# Reshaping a Nanobody Against a NIPSNAP Family Protein

The target was a NIPSNAP family protein from the Terrabacteria group, and the binder was a nanobody, with residues numbered straight along each chain.

Target sequence: MLYELRVYEILPGRMPAMLARLERASEVFRQHGFDIAGVWTEVVDGNPRLIYINVYESLEAQQRQWEAFAQDPAWAAIEADSEEDGPIVAGVTSTFMDPAYFSPLK

Starting nanobody: QVQLVESGGGLVQPGGRLRLSCAASGFTRLYNLTQWYRQSPGTERELVAAILGSGSVLDYGDSVKGRFTISRDNAKTTVYLEMNSLKPEDTATYYCSARHGTKYYWGRGTQVTVSS

Computed backbone of the complex, before any changes:
């Protein structure tokens, strides 16, 4: 299995909108076959961040699923609604990871 | 500003070998994902190999398995493609691609020609 760590830098005051956006988007993610191992929030030096880990069968699957998700009108509507009061995300990073041999997620 | 520069291409006889290099600048890290693609005129780009920052190889194209090896040197921020047992059908422009954030960046390519 391929694991992807995604870290979203959230604009000040916008974490509630981000959480609402992702809650609404959860069904769209499911429809596109996303397997999300967990979603977490944290604050470092006053900077809110949202973190989640995705699980894929392969790199090709990850690319295909994101392309399809990005083109889904249901996601476009959710994204537009959530940003009526301005942008939410300042930046995003993505890191592919190998599980350690003892990891409960393999 | 991210720049990827491929080098090491050239003309080689069938059965020969070449080593391609992909050097990156503007990245503070080459630890995400780096790929080699190739393209012959009139065809779509084809995945050749993919490697993670850990050194784990994610994939090789079916036509190059057992003949090509992808590797990386993090100290030099460089990814390599070792090409052995070259065949005329390996003739193509070879492109390096790197993923930063969620975006893919591409080099200009290096030509490999396998011919008698």
């Amino acid at each position: 299995m391929l694991y992807e760590l995604r870290v979203y830098e959230i604009l000040p005051g916008r974490m509630p909108a981000m959480l609402a956006r992702l809650e609404r988007a959860s069904e769209v993610f499911r429809q596109h076959g996303f397997d999300i191992a967990g979603v977490w929030t944290e604050v470092v030096d006053g900077n809110p961040r949202l973190i989640y880990i995705n699980v894929y069968e392969s790199l090709e699957a990850q690319q295909r699923q994101w392309e399809a998700f990005a083109q889904d009108p249901a996601w476009a509507a959710i994204e537009a609604d959530s940003e009526e009061d301005g942008p939410i995300v300042a930046g995003v990073t993505s890191t592919f990871m190998d599980p350690a041999y003892f990891s409960p997620l393999k | 500003q991210v720049q990827l520069v491929e080098s090491g291409g050239g003309l080689v006889q069938p059965g020969g070998r070449l080593r391609l290099s992909c050097a990156a600048s503007g990245f503070t890290r080459l630890y995400n994902l780096t790929q080699w693609y190739r393209q012959s005129p009139g065809t779509e780009r084809e995945l050749v190999a993919a490697i993670l920052g850990s050194g784990s190889v994610l994939d090789y194209g079916d036509s190059v398995k057992g003949r090509f090896t992808i590797s990386r040197d993090n100290a030099k921020t460089t990814v390599y493609l070792e090409m052995n047992s070259l065949k005329p059908e390996d003739t193509a422009t070879y492109y390096c691609s790197a993923r930063h954030g969620t975006k893919y960046y591409w080099g200009r390519g290096t030509q490999v020609t396998v011919s008698s």

All structures here are computed models, and every effect described is a structure prediction model's judgement of the interface, not a laboratory measurement.

Trial 1. The replacement was L52I, in CDR2 of the nanobody. It scored above the starting design and became the current lead. Leu52 had rested against the target's Phe96. Ile52 kept that contact and added one with the target's Met97. Both side chains are nonpolar and similar in size, so the likely gain was a slightly wider greasy contact.

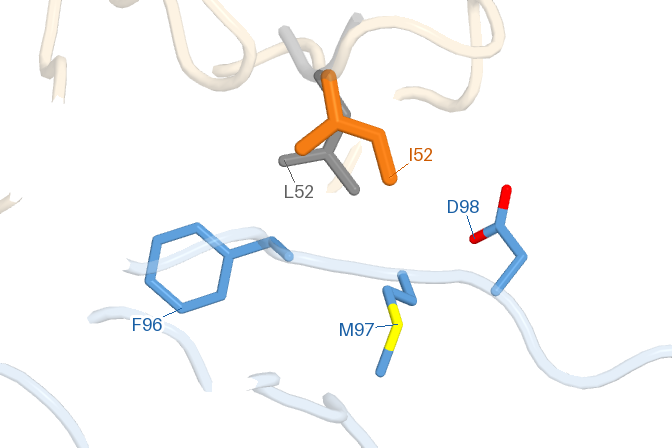
Close-up of L52I, with the old side chain in gray, the new one in orange, and the target's Phe96, Met97 and Asp98 in blue. In every panel, a dashed line is a polar contact in that particular model; only those that persist from model to model count as bonds in the text.

Trial 2. The replacement was Q35H, in CDR1. It scored far below the current lead, which stayed as it was. Gln35 had made only marginal contact with the target's Leu59 and Gln63, and His35 could not be placed reliably in the model. Such light contacts do not explain so large a drop. Perhaps a ring simply fitted poorly where a flexible amide had been.

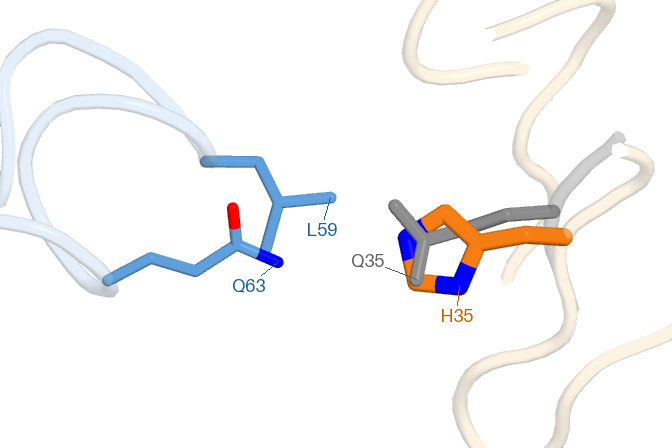
Close-up of Q35H beside the target's Leu59 and Gln63.

Trial 3. Four replacements came together: L33F in CDR1, with A50S, S56Y and L58F in CDR2. The predicted effect was strongly negative, and the current lead was kept. Leu33 had sat against the target's Leu59 and Phe96, Leu58 against its Leu2, and Ser56 had hydrogen-bonded to its Asp98, while Ala50 only grazed Leu59. None of the new side chains had a trustworthy position. Three of the four were bulkier aromatics, which may have crowded the interface, but the loss cannot be divided among them.

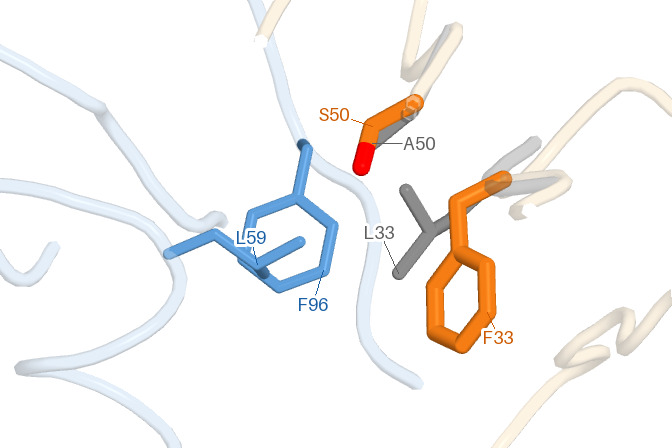
Close-up of L33F and A50S, the variant laid onto the earlier design's pose, with the target's Leu59 and Phe96.

Trial 4. T102N, in CDR3, was tried alone. Predicted affinity fell, and the current lead did not change. Thr102 had nestled against the target's Val92, whereas Asn102 made only light contact with Val92 and Arg6. Nearby, the binder's Arg99 lost its hydrogen bond to the target's Ser94 and its contact with Phe96. Asn is the more polar side chain and lacks threonine's methyl group, so it probably suited Val92 less well.

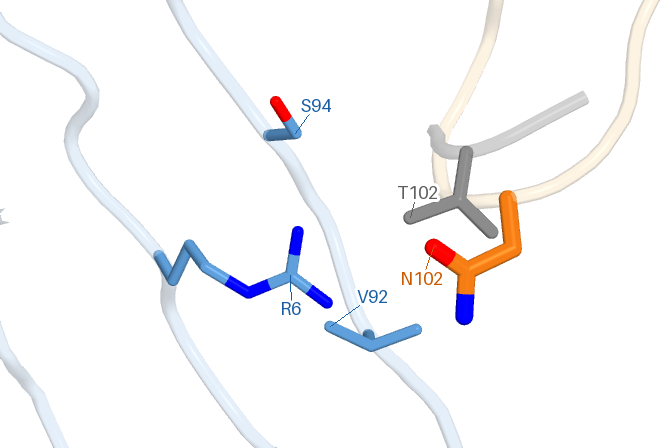
Close-up of T102N, with the target's Arg6, Val92 and Ser94.

Trial 5. The replacements were L33F, S54A, L58F and Y104F. Together they scored far below the current lead, which stood. In that lead, Leu33 touched the target's Leu59 and Phe96, Leu58 touched Leu2, Ser54 hydrogen-bonded to Asp98, and Tyr104 hydrogen-bonded to Gln63. The model gave no dependable placement for the replacements. Two of them, S54A and Y104F, removed hydroxyl groups, so lost hydrogen bonds may have contributed, though no single change can be blamed.

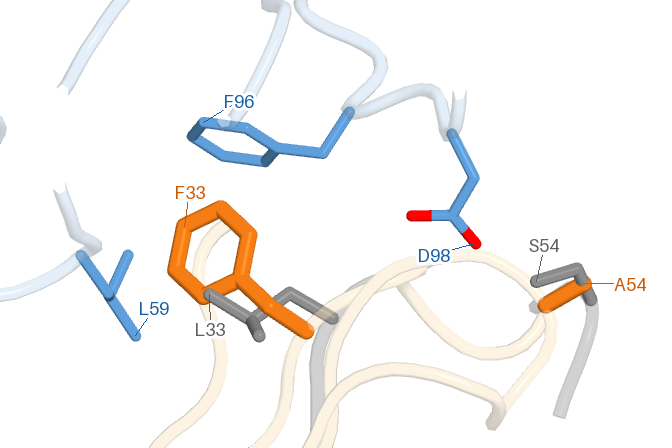
Close-up of L33F and S54A, with the target's Leu59, Phe96 and Asp98.

Trial 6. Two CDR1 replacements were paired: N32S and L33I. The pair scored below the current lead, so nothing was carried forward. Asn32 had lain against the target's Thr95 and Phe96, its side chain also hydrogen-bonding to the backbone of Phe96. Leu33 had contacted Leu59 and Phe96. The new contacts were too uncertain to read. Serine is shorter than asparagine and may have reached the strand less well, but the pair was not separated.

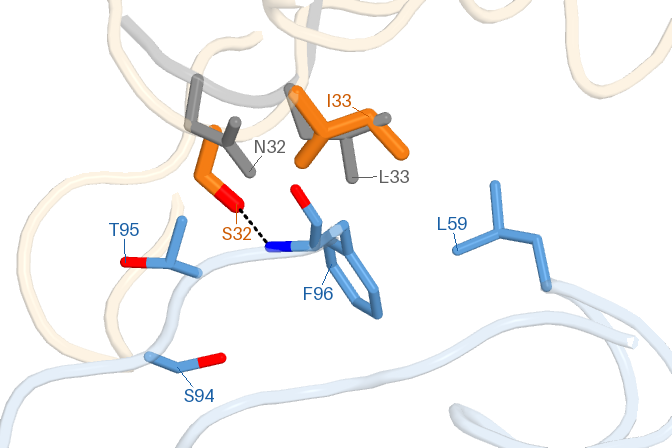
Close-up of N32S and L33I, with the target's Leu59, Ser94, Thr95 and Phe96.

Trial 7. N32S was now combined with I52L, which returned position 52 to its original leucine. The predicted effect was negative, and the current lead held. At stake were Asn32's contacts with the target's Thr95 and Phe96, including the backbone hydrogen bond, and Ile52's contacts with Phe96 and Met97. The variant's pose was again unreliable. Losing the reach of Asn32 is a reasonable suspicion, but I52L could equally have mattered.

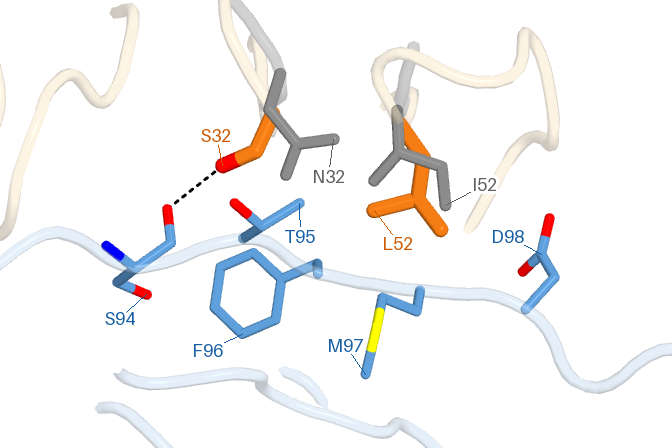
Close-up of N32S and I52L, with target residues Ser94 to Asp98.

Trial 8. The replacements were S54H and S56K in CDR2, with G101N and T102N in CDR3. The set scored below the current lead, which was retained. Ser54 and Ser56 had both hydrogen-bonded to the target's Asp98, Thr102 had leaned on Val92, and Gly101 had brushed Val92, Thr93 and Ser94. No new contact could be read with confidence. T102N had already lowered the score alone, so it may have contributed here. Whatever a positive Lys56 offered near Asp98, it did not rescue the set.

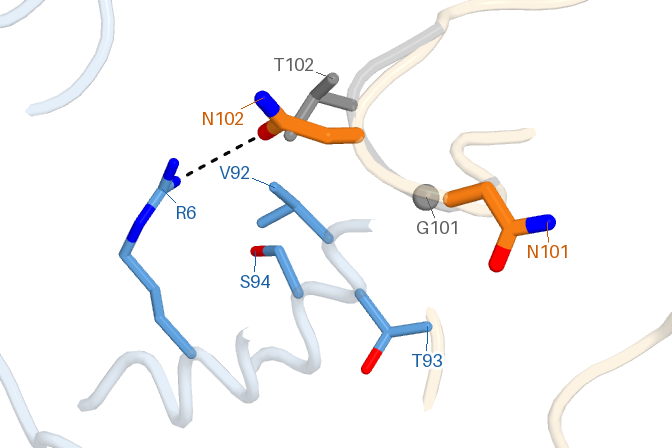
Close-up of G101N and T102N, with the target's Arg6, Val92, Thr93 and Ser94.

Trial 9. I52V was joined by three CDR3 replacements: R99L, G101V and Y104G. Predicted affinity fell sharply, and the current lead remained. Arg99 had formed a salt bridge with the target's Glu4 and a hydrogen bond to Ser94, and had touched Phe96, although it also sat near the like-charged Arg6. Tyr104 had hydrogen-bonded to Gln63. The new arrangement was not dependable. Y104G removed an entire aromatic side chain, a plausible part of the loss, but only a part that can be guessed.

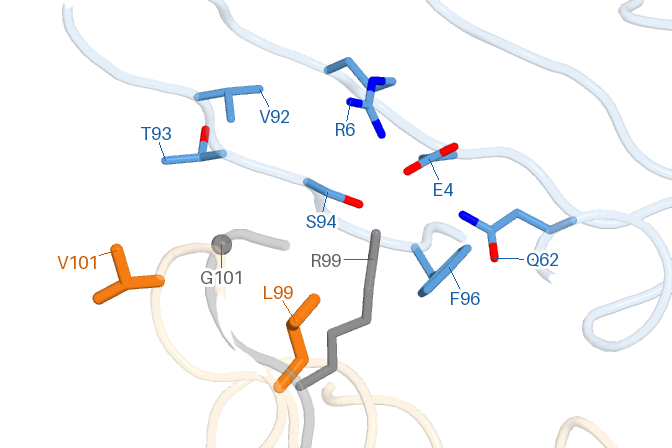
Close-up of R99L and G101V, the variant laid onto the earlier design's pose, near the target's Glu4, Arg6, Ser94 and Phe96.

Trial 10. The replacements were N32D, G53A, S56R and R99F. Their combined score was level with the current lead, so the lead was not replaced. Asp32 kept Asn32's contacts with the target's Thr95 and Phe96. Arg56 formed a salt bridge with Asp98. Phe99 gave up Arg99's polar contacts but met Trp66 and Phe96, while Ala53, like Gly53, had no steady contact. Aromatic contacts may have offset the lost salt bridge with Glu4, leaving little net change.

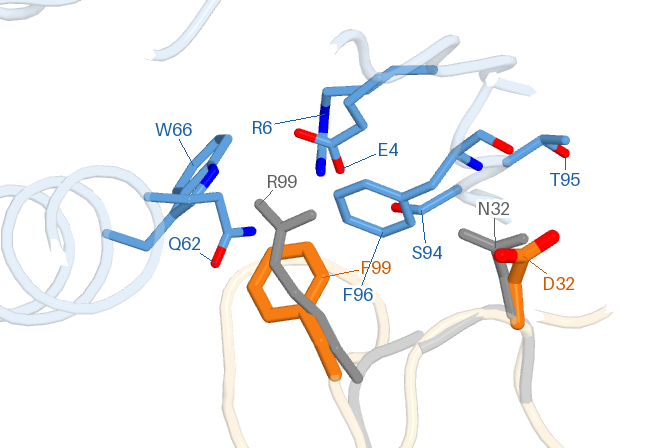
Close-up of N32D and R99F, the old binder laid onto the new pose, with the target's Glu4, Arg6, Trp66 and Phe96 among the residues drawn.

Trial 11. The replacements were L33S, S56P, R99H and G101L. The group scored far below the current lead, which was kept. Leu33 had contacted the target's Leu59 and Phe96, Ser56 had hydrogen-bonded to Asp98, and Arg99 had held Glu4 and Ser94. None of the four substitutes was placed with confidence. L33S put a small polar group where a greasy one had faced Leu59 and Phe96, a likely but unproven contributor.

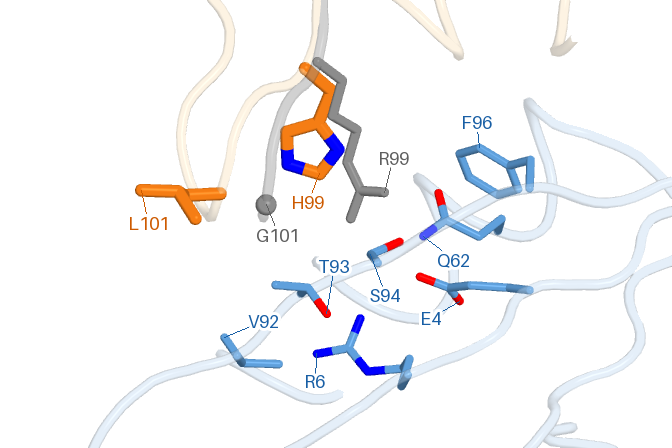
Close-up of R99H and G101L, the variant laid onto the earlier design's pose, near the target's Glu4, Arg6, Val92 and Phe96.

Trial 12. N32D and R99F were tried as a pair, without G53A and S56R. They scored above the current lead and became the new one. Asp32 again kept the contacts with the target's Thr95 and Phe96, and Phe99 again met Trp66 and Phe96. The binder's Tyr37 gained a hydrogen bond to Gln63, Gly101's backbone gained one to Arg6, and Thr102 touched Trp66. Ser54 lost its bond to Asp98. Aromatic contact at Trp66 probably helped, but the pair was never split.

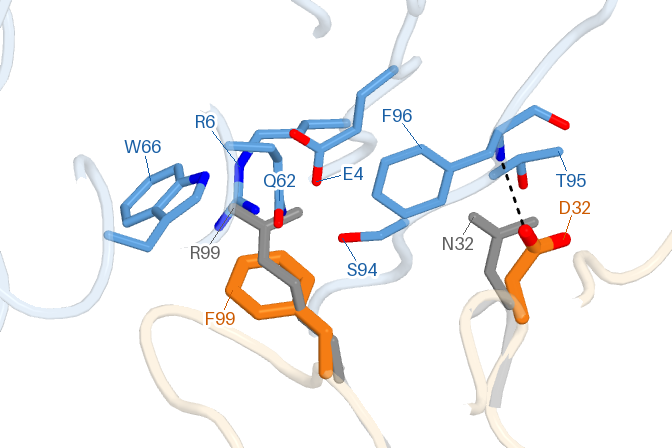
Close-up of N32D and R99F, the old binder laid onto the new pose, with the target's Glu4, Arg6, Trp66 and Phe96 among the residues drawn.

Trial 13. The replacements were R29G, Y31F, S56R and H100K. The predicted effect was positive, and the set became the current lead. Positions 29 and 31 had no steady target contact before or after. Arg56's side chain hydrogen-bonded to the backbone of the target's Phe96, and that of Lys100 to the backbone of Val92. Asp32 shifted to Thr93 and the backbone of Ser94. Longer, polar side chains reaching the strand backbone may explain the gain, though credit is shared.

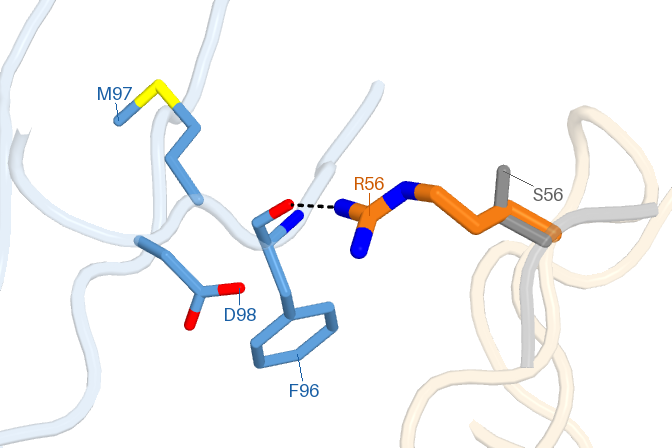
Close-up of S56R, the old binder laid onto the new pose, with the target's Phe96, Met97 and Asp98.

Trial 14. The replacements were G29R, L33I, I52L and K100H. They scored below the current lead, which stayed. Ile33 and Leu52 both still met the target's Phe96, and Arg29 touched nothing steadily. His100, however, only skimmed Val92, where Lys100 had hydrogen-bonded to its backbone. A new contact between the binder's Leu47 and the target's Glu60 did not compensate. Losing the Lys100 bond is the clearest visible cost, though not an isolated one.

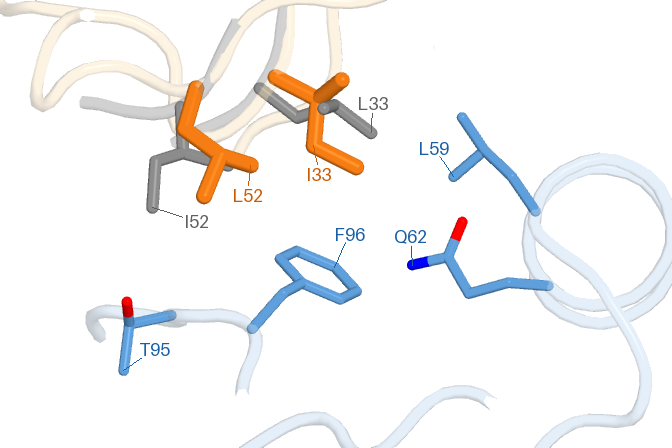
Close-up of L33I and I52L, with the target's Leu59, Gln62, Thr95 and Phe96.

Trial 15. D32Q was tried alone. Predicted affinity fell, and the current lead was unchanged. Gln32 still touched the target's Thr93 and Ser94, but its hydrogen bond moved from the backbone of Ser94 to that of Val92. Lys100 lost its own bond to Val92's backbone. The longer glutamine may have displaced the lysine there. Leu47 gained contact with Glu60, evidently not enough to offset the change.

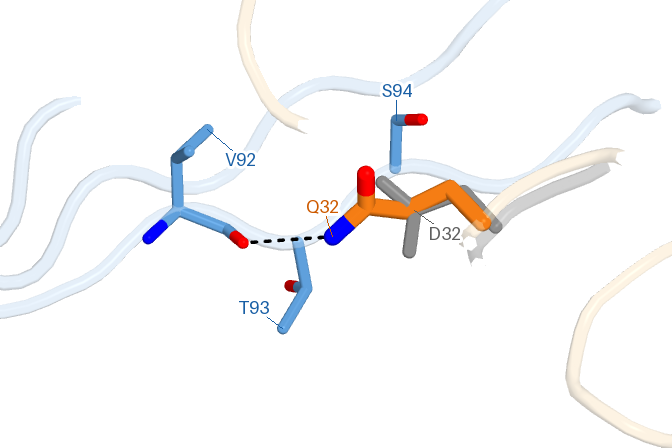
Close-up of D32Q, with the target's Val92, Thr93 and Ser94.

Trial 16. The replacements were L30I and T34M in CDR1, with I52A and S54N in CDR2. Together they scored above the current lead and replaced it. None of the four new side chains touched the target steadily, and Ala52 even gave up Ile52's contact with Phe96. Elsewhere, the binder's Leu47 met Glu60 and Phe99 met Phe96. The contacts do not show how the replacements produced this. A smaller residue at 52 may have let neighbors settle differently.

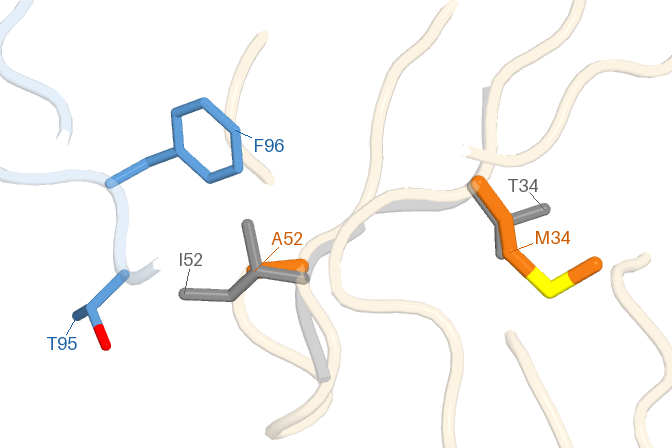
Close-up of T34M and I52A, with the target's Thr95 and Phe96.

The design from trial 16 was the overall best, with a predicted score far above the starting nanobody's and a confidently modelled interface.

Final nanobody: QVQLVESGGGLVQPGGRLRLSCAASGFTGIFDLMQWYRQSPGTERELVAAIAGNGRVLDYGDSVKGRFTISRDNAKTTVYLEMNSLKPEDTATYYCSAFKGTKYYWGRGTQVTVSS

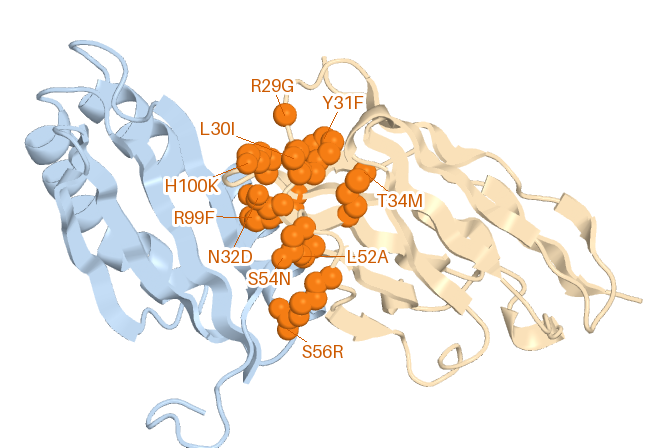
The whole final complex, with the target in pale blue, the binder in pale orange, and the side chains that differ from the start as orange spheres.

What did this target want from a binder? The predictions favored greasy and aromatic side chains against its Leu59, Trp66 and Phe96. In the final model, the binder's Leu33, Leu47, Leu58 and Phe99 did much of that work. Phe, Ile and Ser at 33, and Phe at 58, appeared only in sets that lost, so keeping both leucines was the safer choice. Phe99 entered with N32D, and its share of that gain is unknown.

Polar side chains were favored along the strand from Val92 to Phe96. Asp32 outscored Gln32 in a direct comparison. Lys100 and Arg56 reached the strand backbone, and Arg56 also paired with the acidic Asp98, but both arrived in a group. Tyr104 bonded to Gln62 and lay against Trp66, and the sets that removed its hydroxyl or its whole side chain fell far behind. Trp106 added contacts with Gln63 and Glu67.

The predictions advised against Q35H and T102N, each of which lost alone. Larger residues at Gly101 appeared only in losing sets, so glycine was the cautious choice. Position 52 was less simple: isoleucine beat leucine at first, yet alanine belonged to the best design. A contact lost at one position was no sure sign of a worse interface overall.